# Fitting an antibody to a ferredoxin domain

A leucine near the target's C-terminus sits among a proline, a tyrosine and a tryptophan of the starting antibody. The target is a (2Fe-2S) ferredoxin domain-containing protein from Pseudomonadota, and the binder is an Fv with a heavy chain (HC) and a light chain (LC). All structures and binding effects described here are computed, and none is measured.

Target sequence: MKGGATTIYVCMNTDCKSRGAQSVIDALQAHLEKSGKTEFKVEPYICFSACNSGPNVVVTDQRCWLSGVQPSDAKNIVRYLQGGPPVERLQGKNDPDLEEMIFSLIDAGLISD

Starting design: VH: QVQLVQSGAEVKKPGSSVKVSCKASGGTSEPIVISWVRQAPGQGLEWMGWIVISSGTTNYAQKFQGRVIITADESSNTAYMELNSLKSEDTAVYYCAKILYERSLYTSGPYWLGFDIWGQGTMVTVSS VL: DIVLTQTPLSLPVSLGDQASISCRSSQSLEDFEGDNYLHWYLQKPGQSPKLLIYKGSDRYSGVPDRFSGSGSGTDFTLKISRVEAEDLGVYFCSQNYDPLKYTFGAGTKLELK

The predicted pose of the binder on its target:
């Protein structure tokens, strides 16, 4: 596994959602820095194809897809990723077949550095 | 460098199925995404779906959802498109094509673009 | 689906003419970074389509510089500065603004007068 850190992907593809997506990225990064969590990193991702319910946050290591994410969700998201309680407001918003297609596409690593 | 070679022409009866192959060769180690596009005689182009050969991940155009099955065999670097319940309006040339993608400087995902390499096409004729 | 409307549908020319083909999209094809997901193909009689231009204006490898693409958002133009015999055929525009979902224009036939 490259880097050893779990990547938290944030969708940047829709014009109106992209500006909200940056605020979500910033909030996640600030929380991870403040809490000293080095097992996670946050990266923008160019497209998830079905982003009508964005901002979307995807963690492929855990097959996790969160929709309608706001900056205020950052603490609860990180807690959930560490085995804490589900963030139910943000979960279950997409067709599971679509979610698995996107997870598999990201896992394929079509461009890697 | 990538070349796509398709299986030969087919004549089919209504209600049957057809399976067209597309073998990729001459490429690098980068993953290949194959799209299927058809063209009825004298008509325009119609996207059907795509597959990532290495993972088998697929996506289908809504019009073809439920009728088309796209698969791949990674060991032979070959993609397949199967179209079921054929009708006369399915008479067309079926192309496979490679999706062009580039690195994004701003995001982790690729920049998905057009179809840069095309197979020679496979004529499928549906007649009674 | 995003609809692409090409004009004209038929364009008679003499060799050496300048040719101009229009593609209009029902929605903007420009992302938040200013890139346009509009591509141009040439299909010669009896042949597969070949990519000419991608991202509205970028010339694909091996395409002569007499081909140029311009425009943004909803309005795009392909120009051929001096038509040669090998340029005759049908030109298609295509888009994938929602990445990995594709549509095509109906085509413009470039033919001798």
């Amino acid at each position: 596994m490259k880097g050893g850190a779990t990547t938290i992907y944030v969708c940047m593809n829709t014009d109106c959602k992209s500006r909200g997506a940056q605020s979500v990225i910033d909030a996640l990064q600030a929380h991870l820095e403040k809490s000293g969590k080095t097992e996670f990193k946050v990266e923008p991702y160019i497209c998830f194809s079905a982003c009508n319910s964005g901002p979307n946050v995807v963690v492929t290591d855990q097959r996790c897809w969160l929709s309608g994410v706001q900056p205020s969700d950052a603490k609860n998201i990180v807690r959930y990723l560490q085995g804490g309680p589900p963030v139910e407001r943000l979960q279950g918003k997409n067709d599971p077949d679509l979610e698995e297609m996107i997870f598999s596409l990201i896992d394929a690593g079509l461009i890697s550095d | 460098q990538v070349q796509l070679v398709q299986s030969g022409a087919e004549v089919k009866k209504p209600g049957s199925s057809v399976k067209v192959s597309c073998k990729a060769s001459g490429g690098t180690s980068e993953p290949i995404v194959i799209s299927w596009v058809r063209q009825a005689p004298g008509q325009g182009l119609e996207w059907m779906g795509w597959i990532v050969i290495s993972s088998g991940t697929t996506n289908y155009a809504q019009k073809f959802q439920g009728r088309v099955i796209i698969t791949a065999d990674e060991s032979s670097n070959t993609a397949y498109m199967e179209l079921n319940s054929l009708k006369s309006e399915d008479t067309a040339v079926y192309y496979c094509a490679k999706i062009l993608y580039e690195r994004s400087l701003y995001t982790s995902g690729p920049y998905w673009l057009g179809f840069d390499i095309w197979g020679q096409g496979t004529m499928v004729t549906v007649s009674s | 689906d995003i609809v692409l409307t090409q004009t004209p549908l038929s364009l008679p020319v003499s060799l050496g003419d300048q040719a101009s083909i229009s593609c209009r999209s029902s929605q903007s094809l420009e992302d938040f970074e200013g890139d346009n997901y509009l591509h141009w193909y040439l299909q010669k009689p009896g042949q597969s389509p070949k990519l000419l231009i991608y991202k509205g204006s970028d010339r694909y490898s091996g395409v002569p510089d007499r081909f140029s693409g311009s425009g943004s958002g909803t309005d795009f133009t392909l120009k051929i500065s001096r038509v040669e015999a090998e340029d005759l055929g049908v030109y298609f525009c295509s888009q994938n603004y929602d990445p990995l979902k594709y549509t095509f224009g109906a085509g413009t036939k470039l033919e001798l007068k």

Numbering is sequential along each chain and follows no antibody scheme. At the start, HC P31, Y101 and W112 surround that leucine, target L110. CDR-H2 covers the target helix bearing M101, S104 and L105, while CDR-H3 reaches target E43 through I46. Each mutant is built on and compared with the incumbent, the best design so far.

## 1. HC T57F/LC F32W

Problem: What happens with larger side chains in CDR-H2 and CDR-L1, through HC T57F/LC F32W?

Solution: Predicted binding is far weaker, and the starting design stays. HC T57 rests against target M101 and S104, and LC F32 against target M12. The mutant cannot be placed reliably, so its contacts are unknown. Crowding by either new ring is a possible cause.

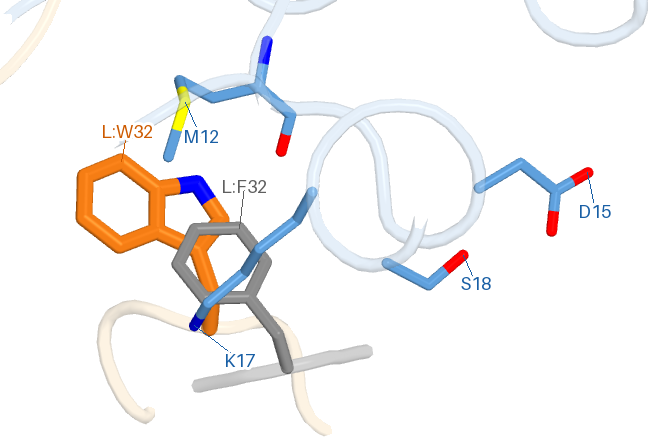
LC F32W near target M12, D15, K17 and S18, with the old side chain gray, the new one orange and target residues blue. These views use one predicted model apiece and draw its polar contacts as dashes; the description keeps to bonds found in a majority of the models.

## 2. HC G109A/P110F

Problem: How does CDR-H3 respond when HC G109A/P110F replaces a flexible glycine and a rigid proline?

Solution: The mutant is a better predicted binder and becomes the incumbent. HC A109 settles against target Y45, which glycine only grazes. HC F110 keeps proline's contacts with target L110 and I111, adds S112, and forms backbone hydrogen bonds to target Y45 and I111. Nearby, HC S108 gains hydrogen bonds to target Y9, E43 and D113, although HC R103 and T107 lose some packing.

Replacing proline frees a backbone NH, which may help the loop pair with the target's tail. Neither substitution is tested alone, so the gain belongs to the pair.

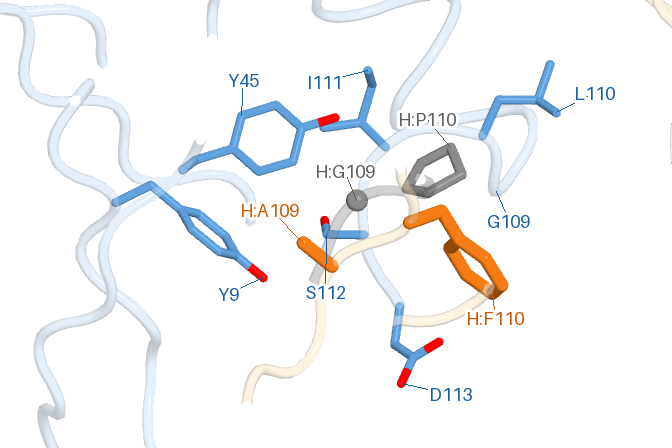
HC G109A/P110F near target Y9, Y45 and L110 through D113, with the old binder overlaid on the new pose.

## 3. HC T107V/LC Y97H

Problem: HC T107V/LC Y97H removes a hydroxyl from both CDR-H3 and CDR-L3. What follows?

Solution: The result is a predicted loss, and the pair is dropped. HC T107 touches target E43 and P44, whereas valine touches P44 and I46. LC H97 keeps a hydrogen bond to target T14 but lacks tyrosine's bond to that residue's backbone and its contact with target N13. HC S108 also loses hydrogen bonds. New CDR-L3 contacts with target F48 apparently do not compensate.

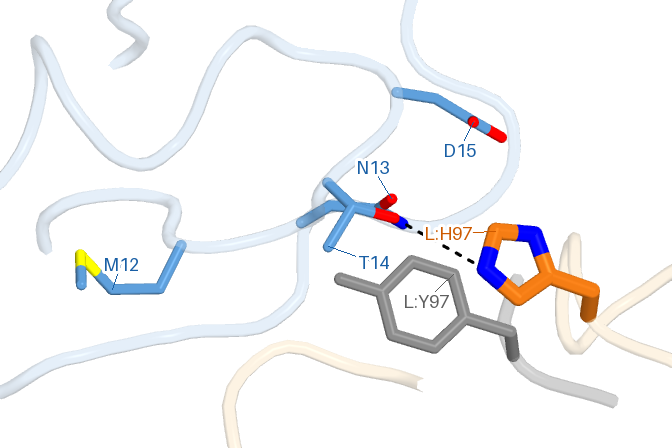
LC Y97H beside target M12, N13, T14 and D15.

## 4. LC D98P

Problem: What does LC D98P do by putting proline in place of a CDR-L3 aspartate?

Solution: It is predicted to be harmful, so aspartate stays. LC D98 lies against target C47 and S49 and hydrogen-bonds to S49. Proline merely brushes target N13 and I46. Its side chain cannot accept a hydrogen bond, which probably explains part of the loss.

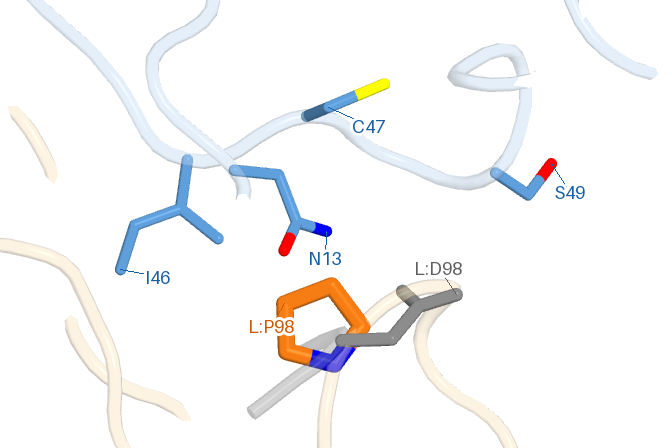
LC D98P with target N13, I46, C47 and S49.

## 5. HC T107V/S108G

Problem: How does HC T107V/S108G fare, with neighboring CDR-H3 hydroxyls removed?

Solution: This mutant is a poorer predicted binder and is set aside. HC V107 keeps contact with target E43 but not P44. HC G108 has none of serine's hydrogen bonds to target Y9, E43 and D113, and HC F110 loses its backbone bonds too. Serine may hold the loop in register, though the accompanying valine prevents a firm assignment.

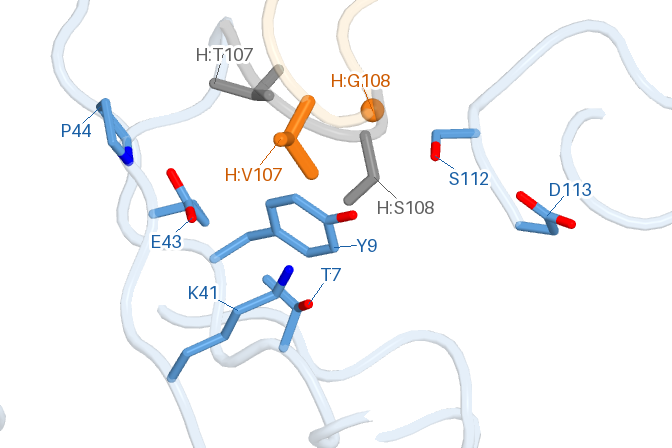
HC T107V/S108G near target Y9, K41, E43, P44 and D113.

## 6. HC W112I

Problem: What comes of exchanging one hydrophobic CDR-H3 residue for another in HC W112I?

Solution: The predicted loss is large, and tryptophan is retained. HC W112 contacts target L105 and L110 and hydrogen-bonds to the L110 backbone. With isoleucine, no dependable binding arrangement emerges. This single substitution suggests that hydrophobicity is insufficient here, since isoleucine lacks both the broad indole face and its NH donor.

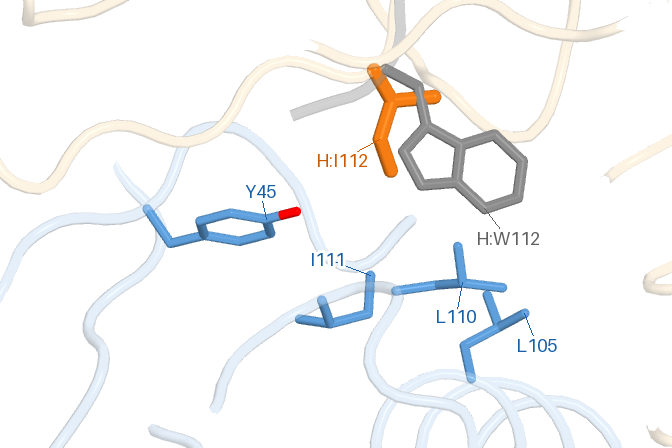
HC W112I overlaid on the earlier pose, near target Y45, L105, L110 and I111.

## 7. HC W50D/S108V

Problem: HC W50D/S108V puts a charge in CDR-H2 and a branched nonpolar residue in CDR-H3. What is the effect?

Solution: The pair is predicted to be severely damaging and is discarded. In the incumbent, HC W50 covers target M101 and L105, while HC S108 bonds to target Y9, E43 and D113. The mutant's position is uncertain. Either mismatch could matter: aspartate facing a greasy helix, or valine facing polar partners.

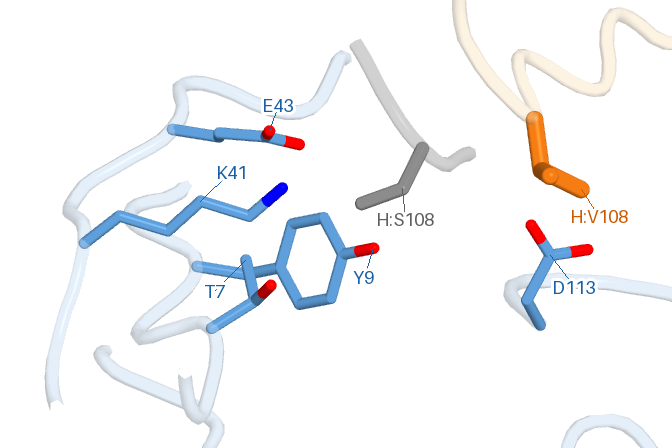
HC S108V overlaid on the earlier pose, near target Y9, K41, E43 and D113.

## 8. HC F110L/LC F32N

Problem: What if HC F110L/LC F32N replaces phenylalanines in CDR-H3 and CDR-L1 with smaller residues?

Solution: The mutant is a much poorer predicted binder, so both rings stay. HC F110 lies along target L110 through S112, and LC F32 now spans target M12, P44, Y45 and I46. Lost aromatic surface is a plausible cause, but the mutant yields no trustworthy complex and the two effects cannot be separated.

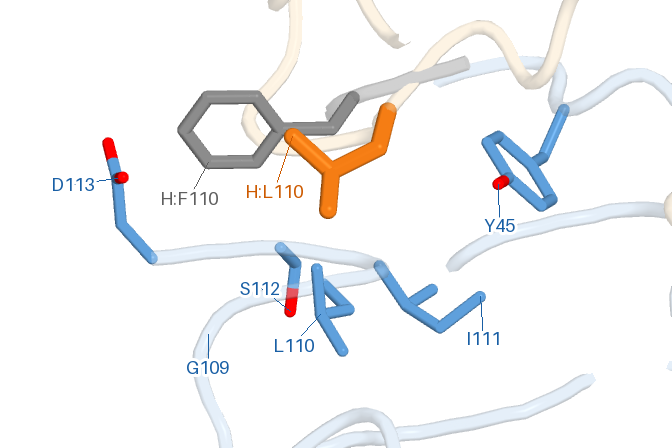
HC F110L overlaid on the earlier pose, beside target Y45 and L110 through D113.

## 9. HC F110H/Y111N

Problem: How does a more polar CDR-H3 perform with HC F110H/Y111N?

Solution: Predicted binding is much weaker, and the incumbent stands. HC F110 fits against the target's tail, whereas HC Y111 only skims target Y45 and I46. The mutant has no reliable placement. Polar replacements may suit these surroundings badly, or tyrosine may support the loop's shape, so histidine alone cannot be blamed.

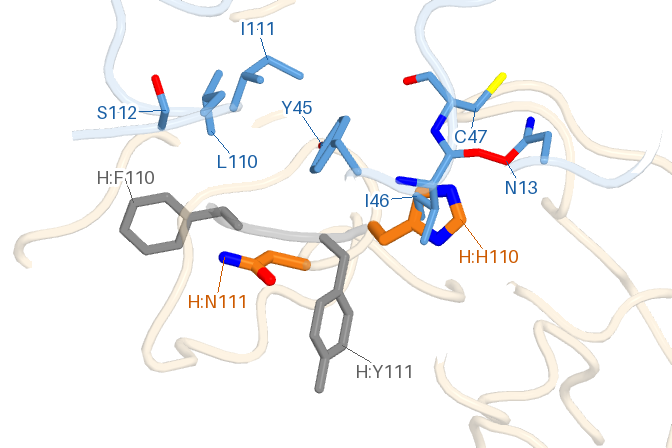
HC F110H/Y111N overlaid on the earlier pose, near target Y45, I46, L110 and I111.

## 10. HC T57I/F110Y

Problem: HC T57I/F110Y takes a hydroxyl from CDR-H2 and adds one to CDR-H3. Where does the balance fall?

Solution: The pair is predicted to be tolerated, with about the same result, and is not carried forward. HC I57 touches target S104 and L105 instead of M101 and S104. HC Y110 preserves the backbone bonds and adds a hydrogen bond to target D113, but leaves target L110. LC Y97 also loses its bonds to target T14. These gains and losses may cancel.

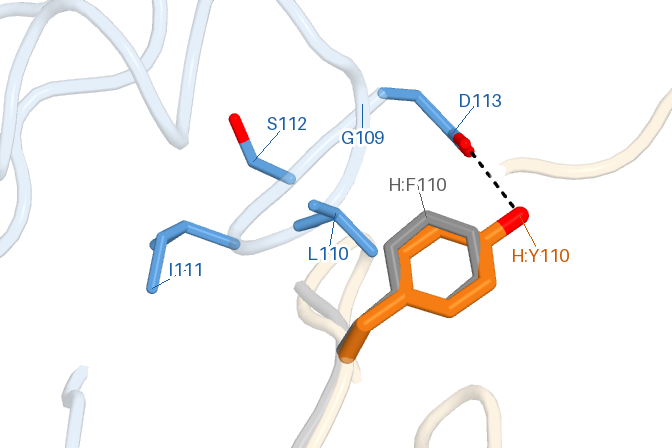
HC F110Y alongside target G109 through D113.

## 11. LC L100F

Problem: What does a larger, aromatic side chain do in CDR-L3 with LC L100F?

Solution: It is predicted to be advantageous and joins the incumbent. Leucine scarcely reaches target S49, M101, I102 and L105. Phenylalanine nestles against target M101, I102, L105 and I111. The ring likely fills hydrophobic space between helix and tail that leucine leaves open.

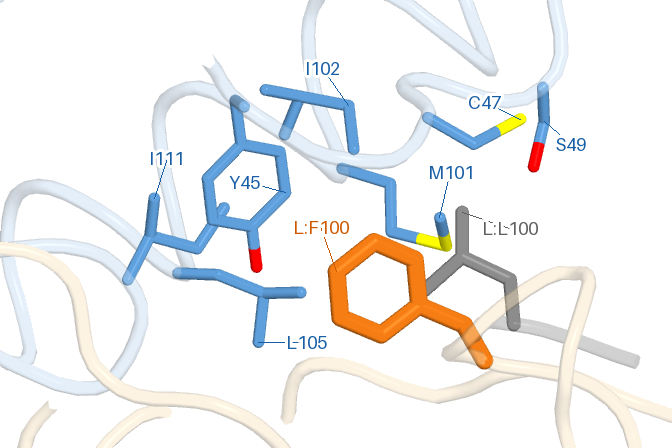
LC L100F among target S49, M101, I102, L105 and I111.

## 12. HC N59Y

Problem: What does adding a ring to CDR-H2 through HC N59Y change?

Solution: Predicted binding is essentially unchanged, and asparagine remains. Both residues contact only target M101, so the extra surface appears to find no new partner.

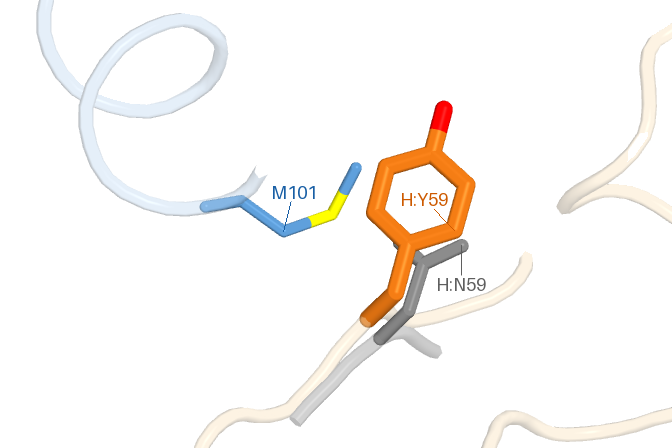
HC N59Y next to target M101.

## 13. HC R103K/LC Y37R

Problem: HC R103K/LC Y37R swaps a positive residue in CDR-H3 and introduces one in CDR-L1. How does it compare?

Solution: This is a predicted gain, and both substitutions are kept. HC K103 preserves arginine's salt bridge to target D113 and also packs against it. LC R37 touches target I46, as tyrosine does. Elsewhere, HC S108 trades its hydrogen bond to target Y9 for one to K41, HC Y111 gains packing with target I46, and LC D98 with target C47. These scattered adjustments do not reveal which substitution helps.

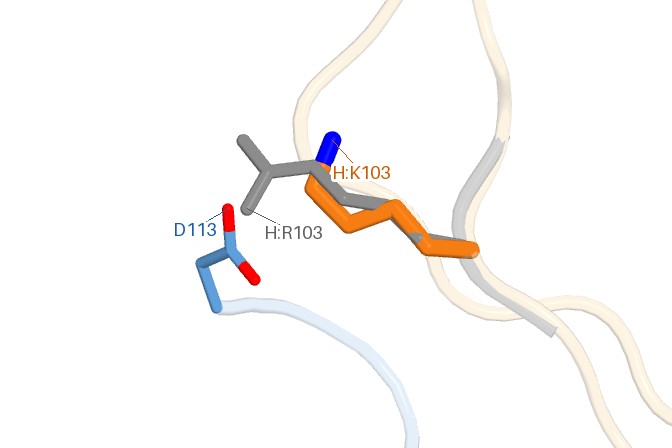
HC R103K beside target D113.

## 14. HC W112I/LC F100H

Problem: What results when HC W112I/LC F100H combines isoleucine in CDR-H3 with a polar ring in CDR-L3?

Solution: The combination is predicted to be very harmful and is rejected. It replaces the HC tryptophan on target L105 and L110 and the LC phenylalanine on target M101, I102, L105 and I111. No credible complex is modelled. Because HC W112I alone causes a large predicted loss, histidine's own effect remains unknown.

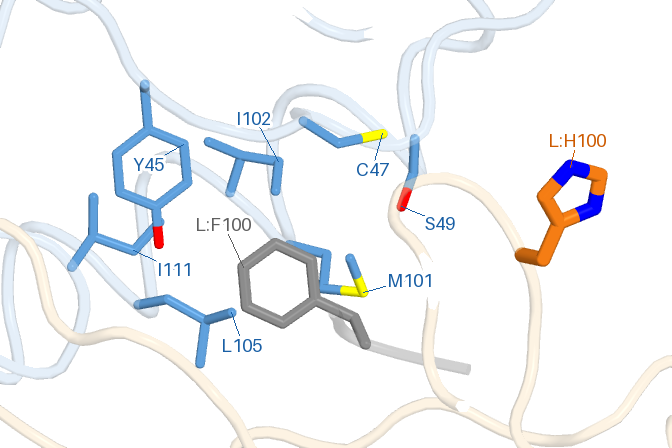
LC F100H overlaid on the earlier pose, near target M101, I102, L105 and I111.

## What the target wants

The best design overall is mutant 13, a far better predicted binder than the start, with a confidently modelled interface. It carries HC R103K/G109A/P110F and LC Y37R/L100F.

Final design: VH: QVQLVQSGAEVKKPGSSVKVSCKASGGTSEPIVISWVRQAPGQGLEWMGWIVISSGTTNYAQKFQGRVIITADESSNTAYMELNSLKSEDTAVYYCAKILYEKSLYTSAFYWLGFDIWGQGTMVTVSS VL: DIVLTQTPLSLPVSLGDQASISCRSSQSLEDFEGDNRLHWYLQKPGQSPKLLIYKGSDRYSGVPDRFSGSGSGTDFTLKISRVEAEDLGVYFCSQNYDPFKYTFGAGTKLELK

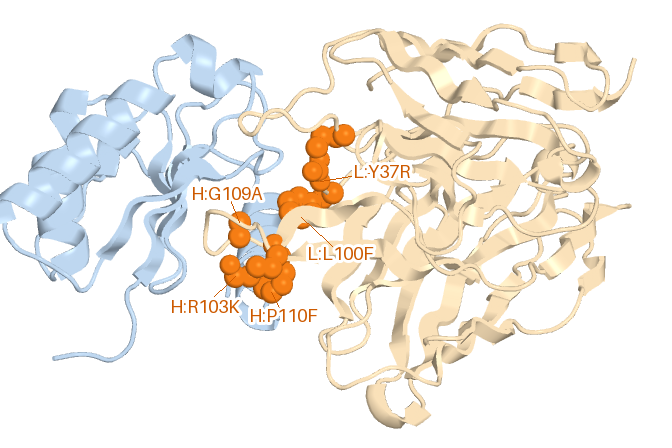
The whole final complex, with the target pale blue, the binder pale orange and side chains that differ from the start as orange spheres.

The predictions favor large aromatic residues against the target's hydrophobic helix and tail. Single substitutions support tryptophan at HC 112 and phenylalanine at LC 100. Paired substitutions give less direct support for keeping HC W50 on the helix and LC F32 near target M12 and I46.

In CDR-H3, they favor alanine at HC 109 with phenylalanine, or perhaps tyrosine, at HC 110, where the backbone bonds to target Y45 and I111. The preferred polar residues each have a partner: HC S108 with target K41 and E43, HC K103 with target D113, LC Y97 with target T14, and LC D98 with target S49.

The predictions discourage shrinking the aromatic anchors, making them charged or strongly polar, and removing side chains that form hydrogen bonds. Added bulk looks most useful where an existing side chain falls just short of a hydrophobic surface.